Side-chain replacements in a minibinder against a Cytophagales nucleotidyltransferase domain

Target sequence: MLQNLHSIWKKHKVQKVYLFGSYARNQQKPTSDIDFLIHHAHDFSLFDLINLQLDLEKELTINVDLISNDSVSKFLKDSINRDKILIYSQNEAFENIFSEQNKF

Starting binder sequence: SPLRPGESEEERERRYLRRVYELALKSYRQQLEFLANGGTPEEAVAISLVTPEAVAQMERIRAILQ

The target is a polymerase beta nucleotidyltransferase domain-containing protein from Cytophagales, and the site is a largely hydrophobic helical surface bordered by loops. All structures and binding effects described here are computed by a model, not measured in a laboratory.

The 66-residue binder starts with helix 1 along this surface. Its Y16 hydrogen-bonds to target N51, R19 forms a salt bridge with target E57, and both lean on target L54. Binder L23 covers target I50 and L54, and V20 meets target F47 and I50. Target F47 also touches binder A24 and, from helix 3, Q57, M58 and I61. Target L46 lies against binder S27, A54 and the loop residue L49.

Every replacement is in the binder, and each variant is made from and compared with the best design so far.

What does L23A+E42Q+L49S do to the starting design?

Result: It ranks far worse, and the model finds no reliable pose. Binder L23 and L49 both supply hydrophobic contacts, while E42 in helix 2 has no steady partner. Trading the leucines for small side chains probably leaves target L46, I50 and L54 poorly covered, though the effects cannot be separated.

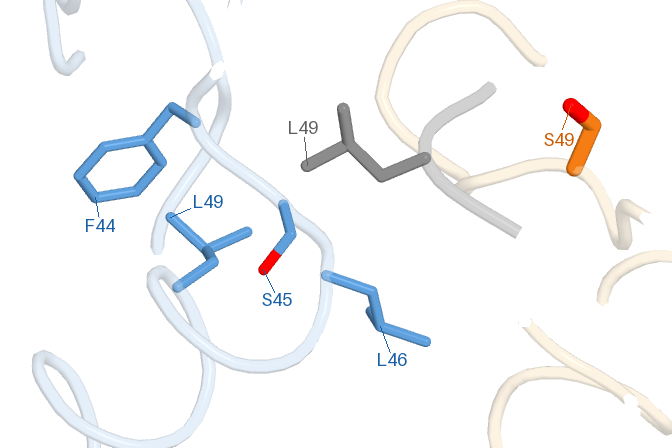
L49S, overlaid on the earlier pose, is shown near target L46 and L49, with the old side chain gray, the new one orange and target residues blue. These views use one predicted model apiece and draw its polar contacts as dashes; the text goes by what most predictions agree on, which may be fewer bonds.

How does R19Q, in helix 1, fare?

Result: It is predicted to be harmless, ranking about the same. Glutamine keeps the contact with target L54 but loses the salt bridge to E57, which suggests that this charge pair adds little. With no gain, R19 stays.

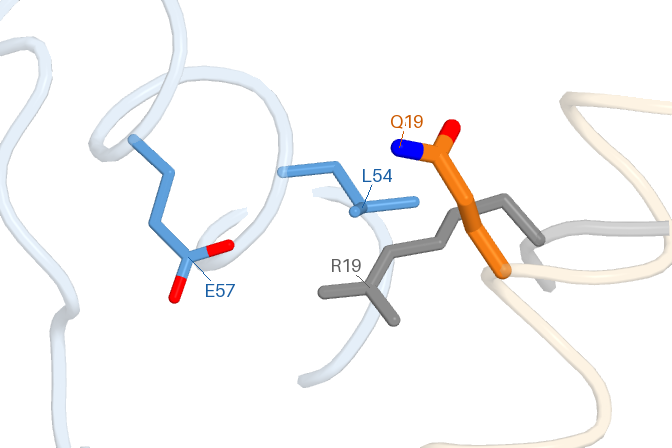
R19Q is shown with target L54 and E57.

What follows from A24V+E43D+L49E?

Result: The variant comes out far behind in the prediction, with no dependable placement. Valine adds bulk where binder A24 meets target F47, and glutamate brings charge to the loop beside target L46. Either could be costly, whereas binder E43 in helix 2 has no steady contact to lose.

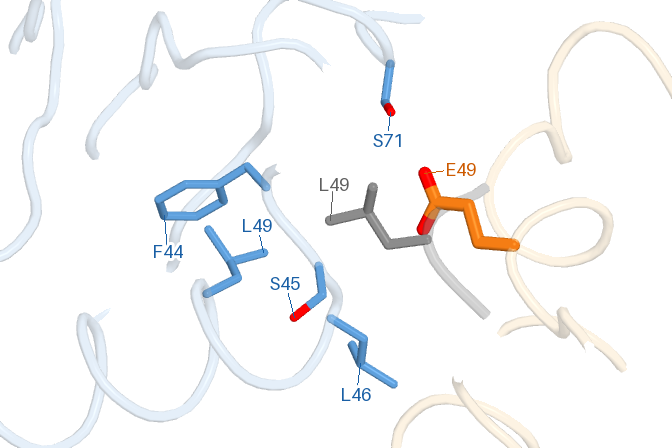
L49E is overlaid on the earlier pose near target F44, L46 and L49.

What is the effect of L49F, in the loop?

Result: It ranks better and is carried forward. The binder's leucine reaches only target L46, but phenylalanine also reaches target H40, L49 and S68. The broad ring appears to fill space that leucine leaves open while keeping the contact hydrophobic.

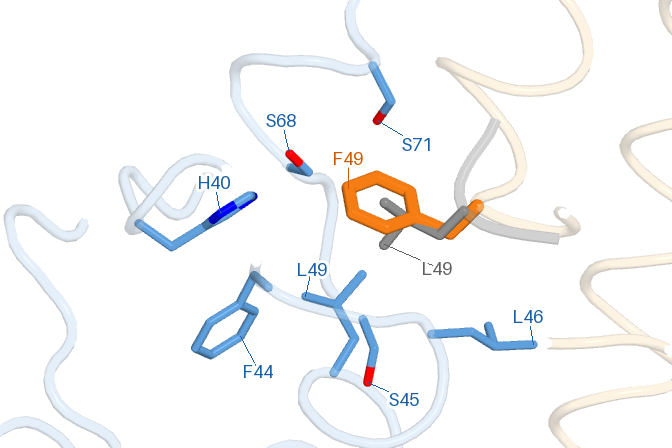
L49F is shown among target H40, L46, L49 and S68.

How does L23M+Q57R+I64E compare?

Result: It underperforms badly in silico, and no trustworthy pose emerges. In the best design so far, binder L23 touches target I50, Q53 and L54, Q57 touches target F47, and I64 has no steady partner. The variant adds charges to helix 3 while altering helix 1, and the contacts do not identify the cause.

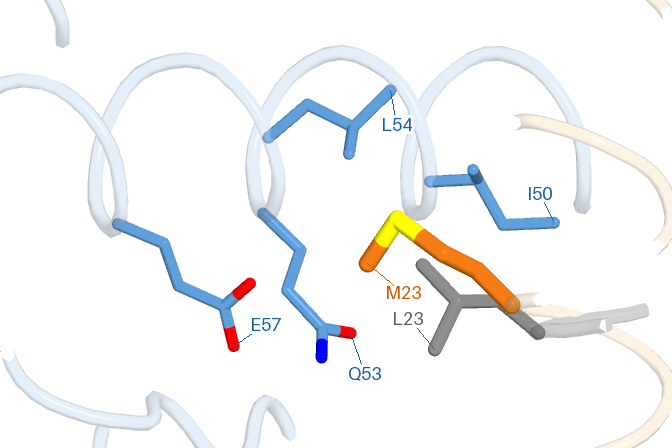
L23M is shown with target I50, Q53, L54 and E57.

What happens with S48Y+Q57R?

Result: The pair comes out ahead in the prediction, and both replacements are kept. Binder position 48, in helix 2, only grazes target L46 before and after. Arginine rests against target F47 as glutamine does, and its long, flat-ended side chain can suit an aromatic ring. The new contacts arise elsewhere, between binder A46 and target S71 and between binder F49 and target F44. A subtle reseating may be responsible, but neither replacement can take the credit alone.

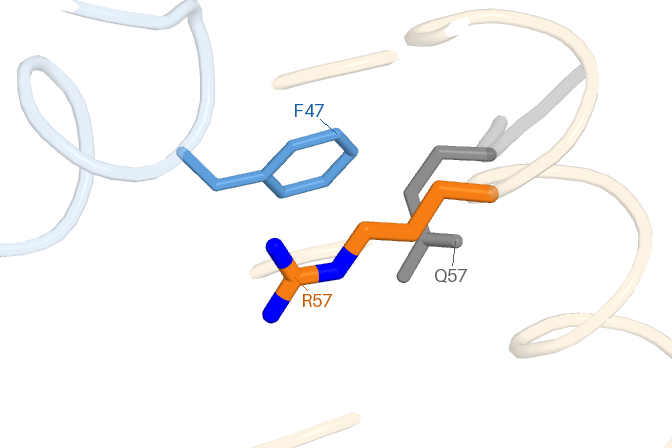
Q57R is shown beside target F47.

Where does V20T, in helix 1, rank?

Result: It ranks worse, so V20 stays. Threonine is close to valine in shape and still meets target F47 and I50, but it puts a hydroxyl against nonpolar neighbors, a likely cost. Binder I47 gains a backbone hydrogen bond to target S71, while binder A46, F49 and A54 lose touch with target S71, F44 and L46, respectively.

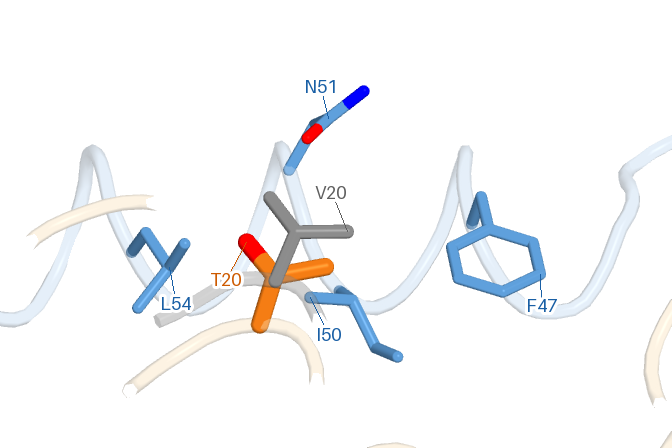
V20T is shown with target F47, I50, N51 and L54.

What comes of Y48I+R57V?

Result: The pair is predicted to be very harmful, leaving the pose uncertain. Valine may be too short to replace binder R57 against target F47, and both new side chains branch near the backbone, which helices tend to disfavor. Binder Y48 only brushes target L46, yet its loss could also matter.

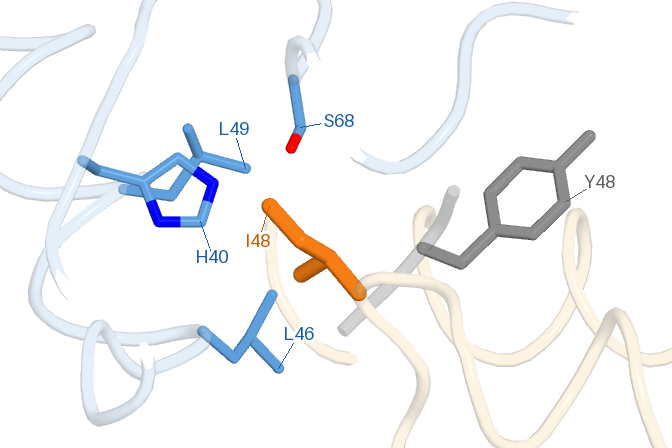
Y48I is overlaid on the earlier pose near target H40, L46, L49 and S68.

How does helix 1 respond to Y16N+A24I?

Result: This variant ranks far worse and has no reliable pose. Asparagine can form hydrogen bonds, but probably lacks the reach of binder Y16 toward target N51 and L54. Isoleucine may also crowd target F47 where alanine fits.

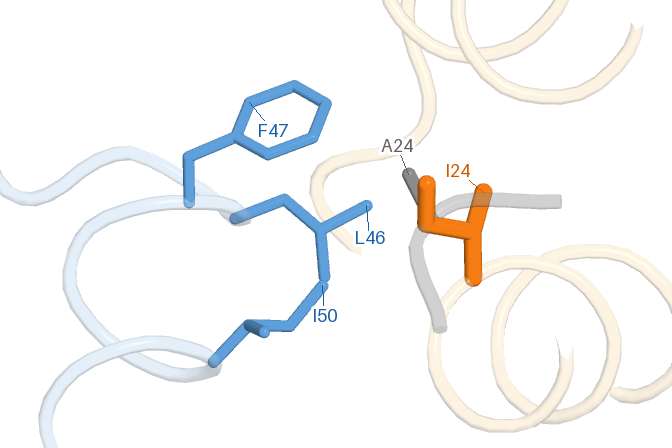
A24I is shown with target L46, F47 and I50.

What does A24G+A46F do?

Result: It falls far behind in the prediction, and the binder shifts. Glycine gives up the contact with target F47 and only skims L46 and I50. In helix 2, phenylalanine loses alanine's contact with target S71 and just grazes H42. Binder K26 finds a salt bridge with target D65, and binder F34 meets target S71 and V72. These apparently cannot offset the losses, which include the bond from binder Y16 to target N51 and the contact of binder F49 with target H40.

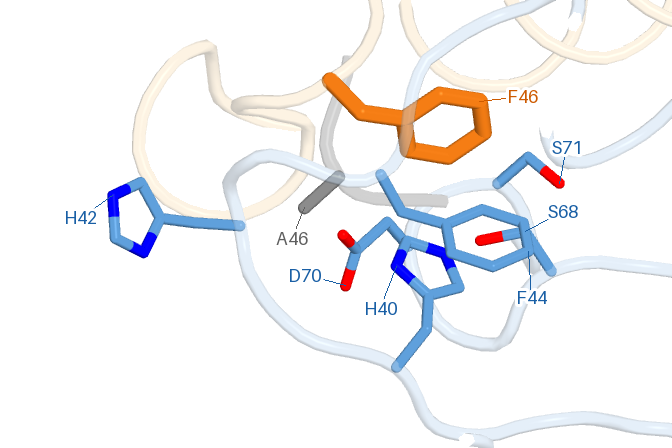
A46F is shown near target H42, D70 and S71, with the old binder laid onto the new pose.

How does S1Q+L23V+I61L perform?

Result: It underperforms in silico. Binder position 1 stays at the fringe of target K58, and leucine at 61 keeps the contact with target F47. Valine at 23 holds target I50 but no longer reaches L54, and binder A46 leaves target S71. The shorter reach at 23 is a plausible cause, though it is not isolated.

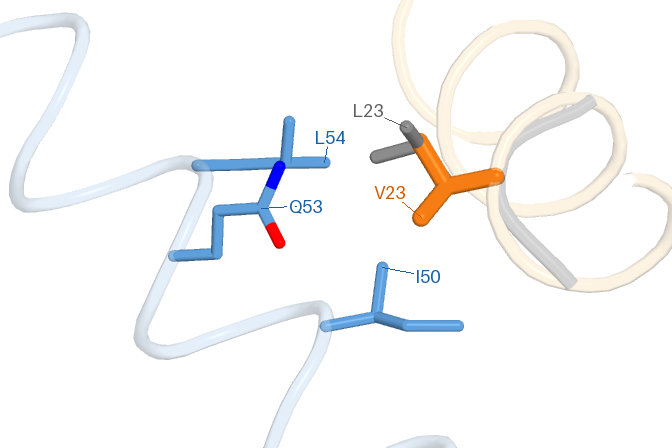
L23V is shown with target I50, Q53 and L54.

What is the outcome of S1N+I47Y+F49P?

Result: The set ranks far worse. Proline only brushes target L46 and S71, giving up the broad coverage of binder F49, which is probably the main cost. Tyrosine at 47 in helix 2 trades target S71 for V72 and S73, and position 1 loses its faint contact. Binder A46 swaps its packing against target S71 for a backbone hydrogen bond, while A54 and I61 detach from target L46 and F47.

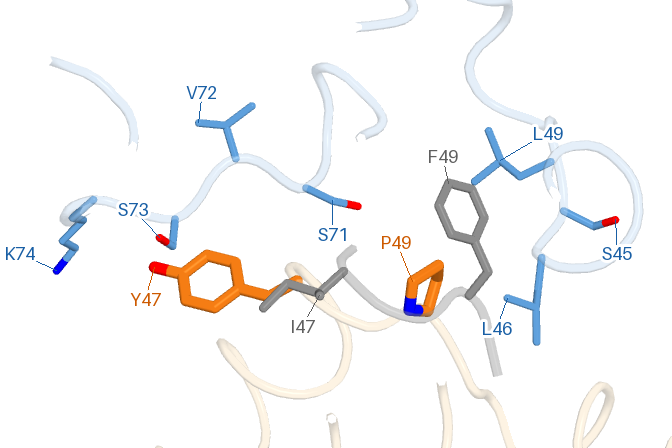
F49P and I47Y are shown with target L46, L49, S71, V72 and S73.

What does Y16F+L23R change?

Result: The model predicts a large harmful effect and cannot place the binder reliably. Phenylalanine lacks the hydroxyl with which binder Y16 can bond to target N51, and arginine brings charge to the hydrophobic surface of target I50 and L54. Either change could account for the outcome.

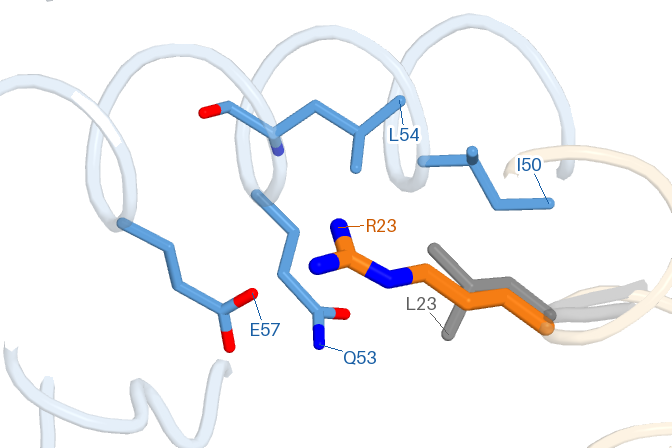
L23R is overlaid on the earlier pose beside target I50, Q53, L54 and E57.

How does Y16N+L23Y+V50A rank?

Result: It comes out far behind in the prediction, again without a credible pose. Binder position 16 loses its long ring, and a rigid tyrosine at 23 may fit poorly against target I50 and L54. Binder V50, in the loop, has only a marginal contact with target L46 to lose.

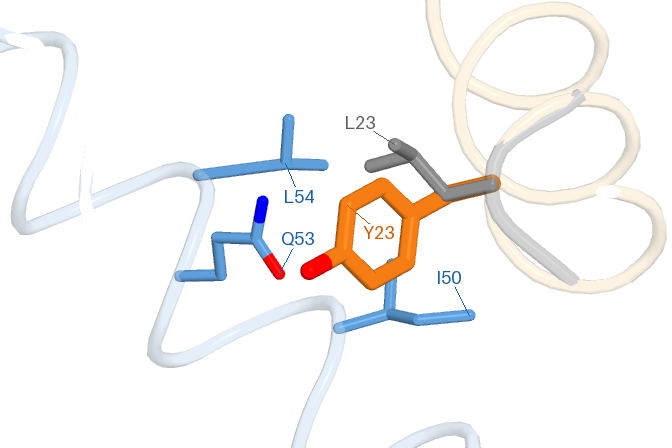
L23Y is overlaid on the earlier pose beside target I50, Q53 and L54.

What is the effect of R57Y, in helix 3?

Result: It is predicted to be very harmful. Tyrosine still touches target F47, but binder I61 loses that residue, A54 moves from target L46 to F47, and A46 leaves target S71. The stiff ring seems to disturb the seating of helix 3 in a way that flexible glutamine and arginine do not.

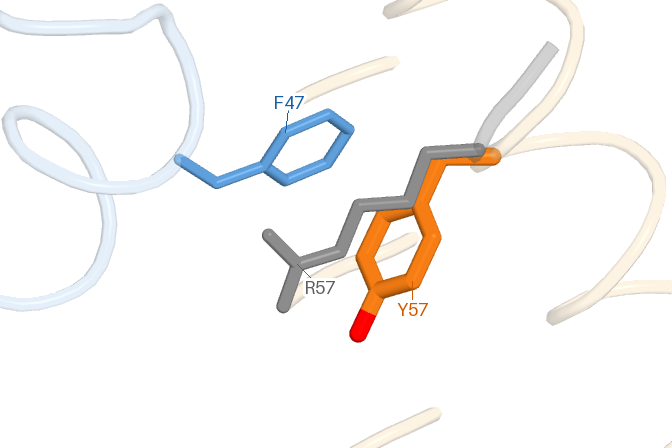
R57Y is shown beside target F47.

What follows from A24L+F49L?

Result: The pair underperforms by a wide margin in silico. Leucine at 24 adds target L46 and I50 to its F47 contact, but binder V20 loses F47 and Y16 loses its bond to target N51, as if helix 1 were wedged aside. Leucine at 49 touches target S45, L46 and L49 but gives up H40, F44 and S68. New contacts, including binder K26 with target D65 and binder E43 with target F75, evidently do not compensate.

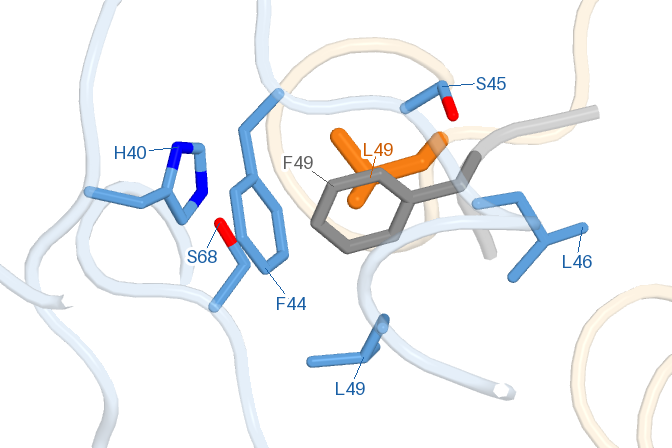
F49L is shown among target H40, F44, S45, L46, L49 and S68.

What happens with L23M+S27N+E42A?

Result: It ranks better and becomes the best design so far. Methionine keeps target I50 and L54 and adds Q53, while asparagine at 27 in helix 1 firms up serine's faint contact with target L46. Binder position 42 still has no steady partner, and binder A46 gains target D70. Longer reach at 23 and 27 may help, though the credit cannot be divided. Since L23M and Q57R both appear in improved designs, I64E becomes the main suspect in L23M+Q57R+I64E.

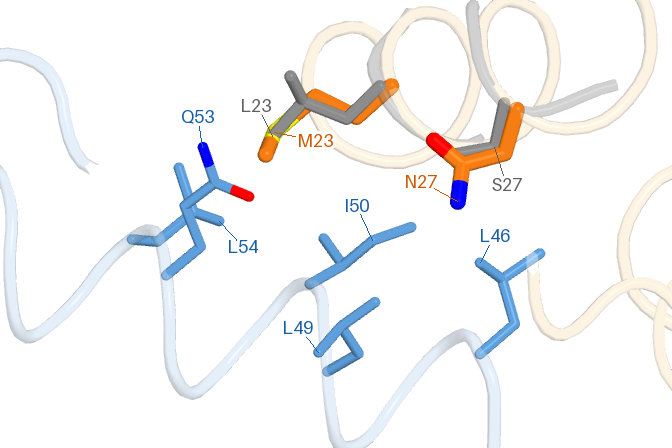
L23M and S27N are shown with target L46, I50, Q53 and L54.

How does A24I+A54S+R57K fare?

Result: It ranks far worse, with no dependable pose, and is discarded. Isoleucine again enlarges binder position 24 beside target F47, serine puts a hydroxyl where A54 meets target L46, and lysine lacks arginine's flat end. Crowding at 24 fits the earlier variants, but any of these could contribute.

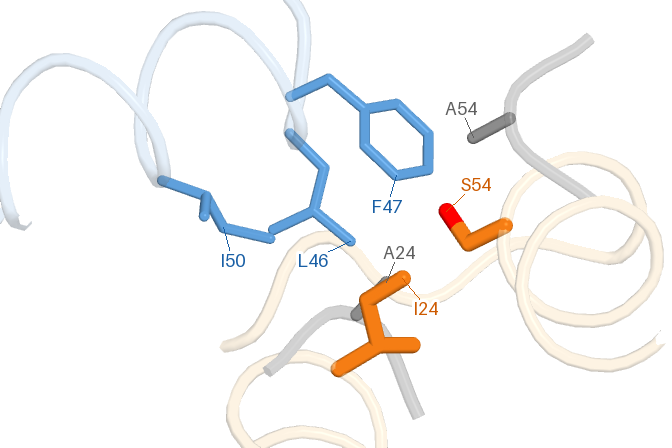
A24I and A54S are shown with target L46, F47 and I50.

The best design overall carries L23M+S27N+E42A+S48Y+L49F+Q57R. It ranks far better than the start, and its interface is predicted with confidence.

Final binder sequence: SPLRPGESEEERERRYLRRVYEMALKNYRQQLEFLANGGTPAEAVAIYFVTPEAVARMERIRAILQ

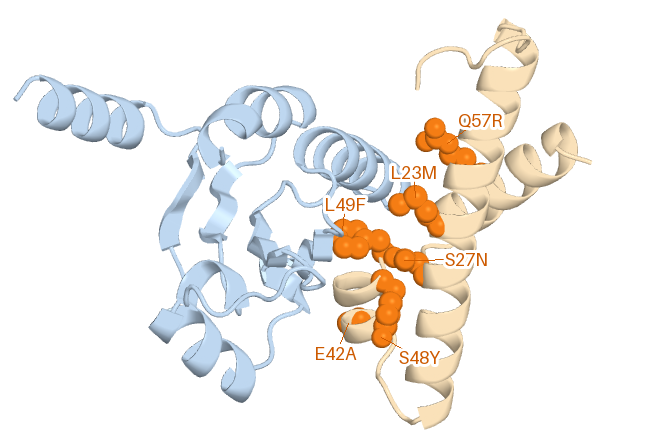
The final complex shows the target in pale blue, the binder in pale orange and the side chains that differ from the start as orange spheres.

For this target, the predictions favor close, mostly nonpolar coverage of L46, F47, I50 and L54. On binder helix 1, that means nonpolar valine at 20, alanine at 24, and leucine or methionine at 23. Tyrosine at 16 supplies the hydrogen bond to target N51, and asparagine at 27 fits against target L46, while the salt bridge from R19 appears dispensable.

The clearest single predicted gain is phenylalanine at binder 49, which spans target H40, F44, L46, L49 and S68. Nearby, binder A46 and I47 meet the target around D70 and S71. On helix 3, the favored arrangement places A54 against target L46, with flexible R57 and hydrophobic I61 against target F47.

The predictions argue most directly against threonine at binder 20 and tyrosine at 57. On the weaker evidence of combined replacements, they also discourage changing A24 or Y16, placing short, charged or aromatic side chains at 23, and putting small or polar ones at 49.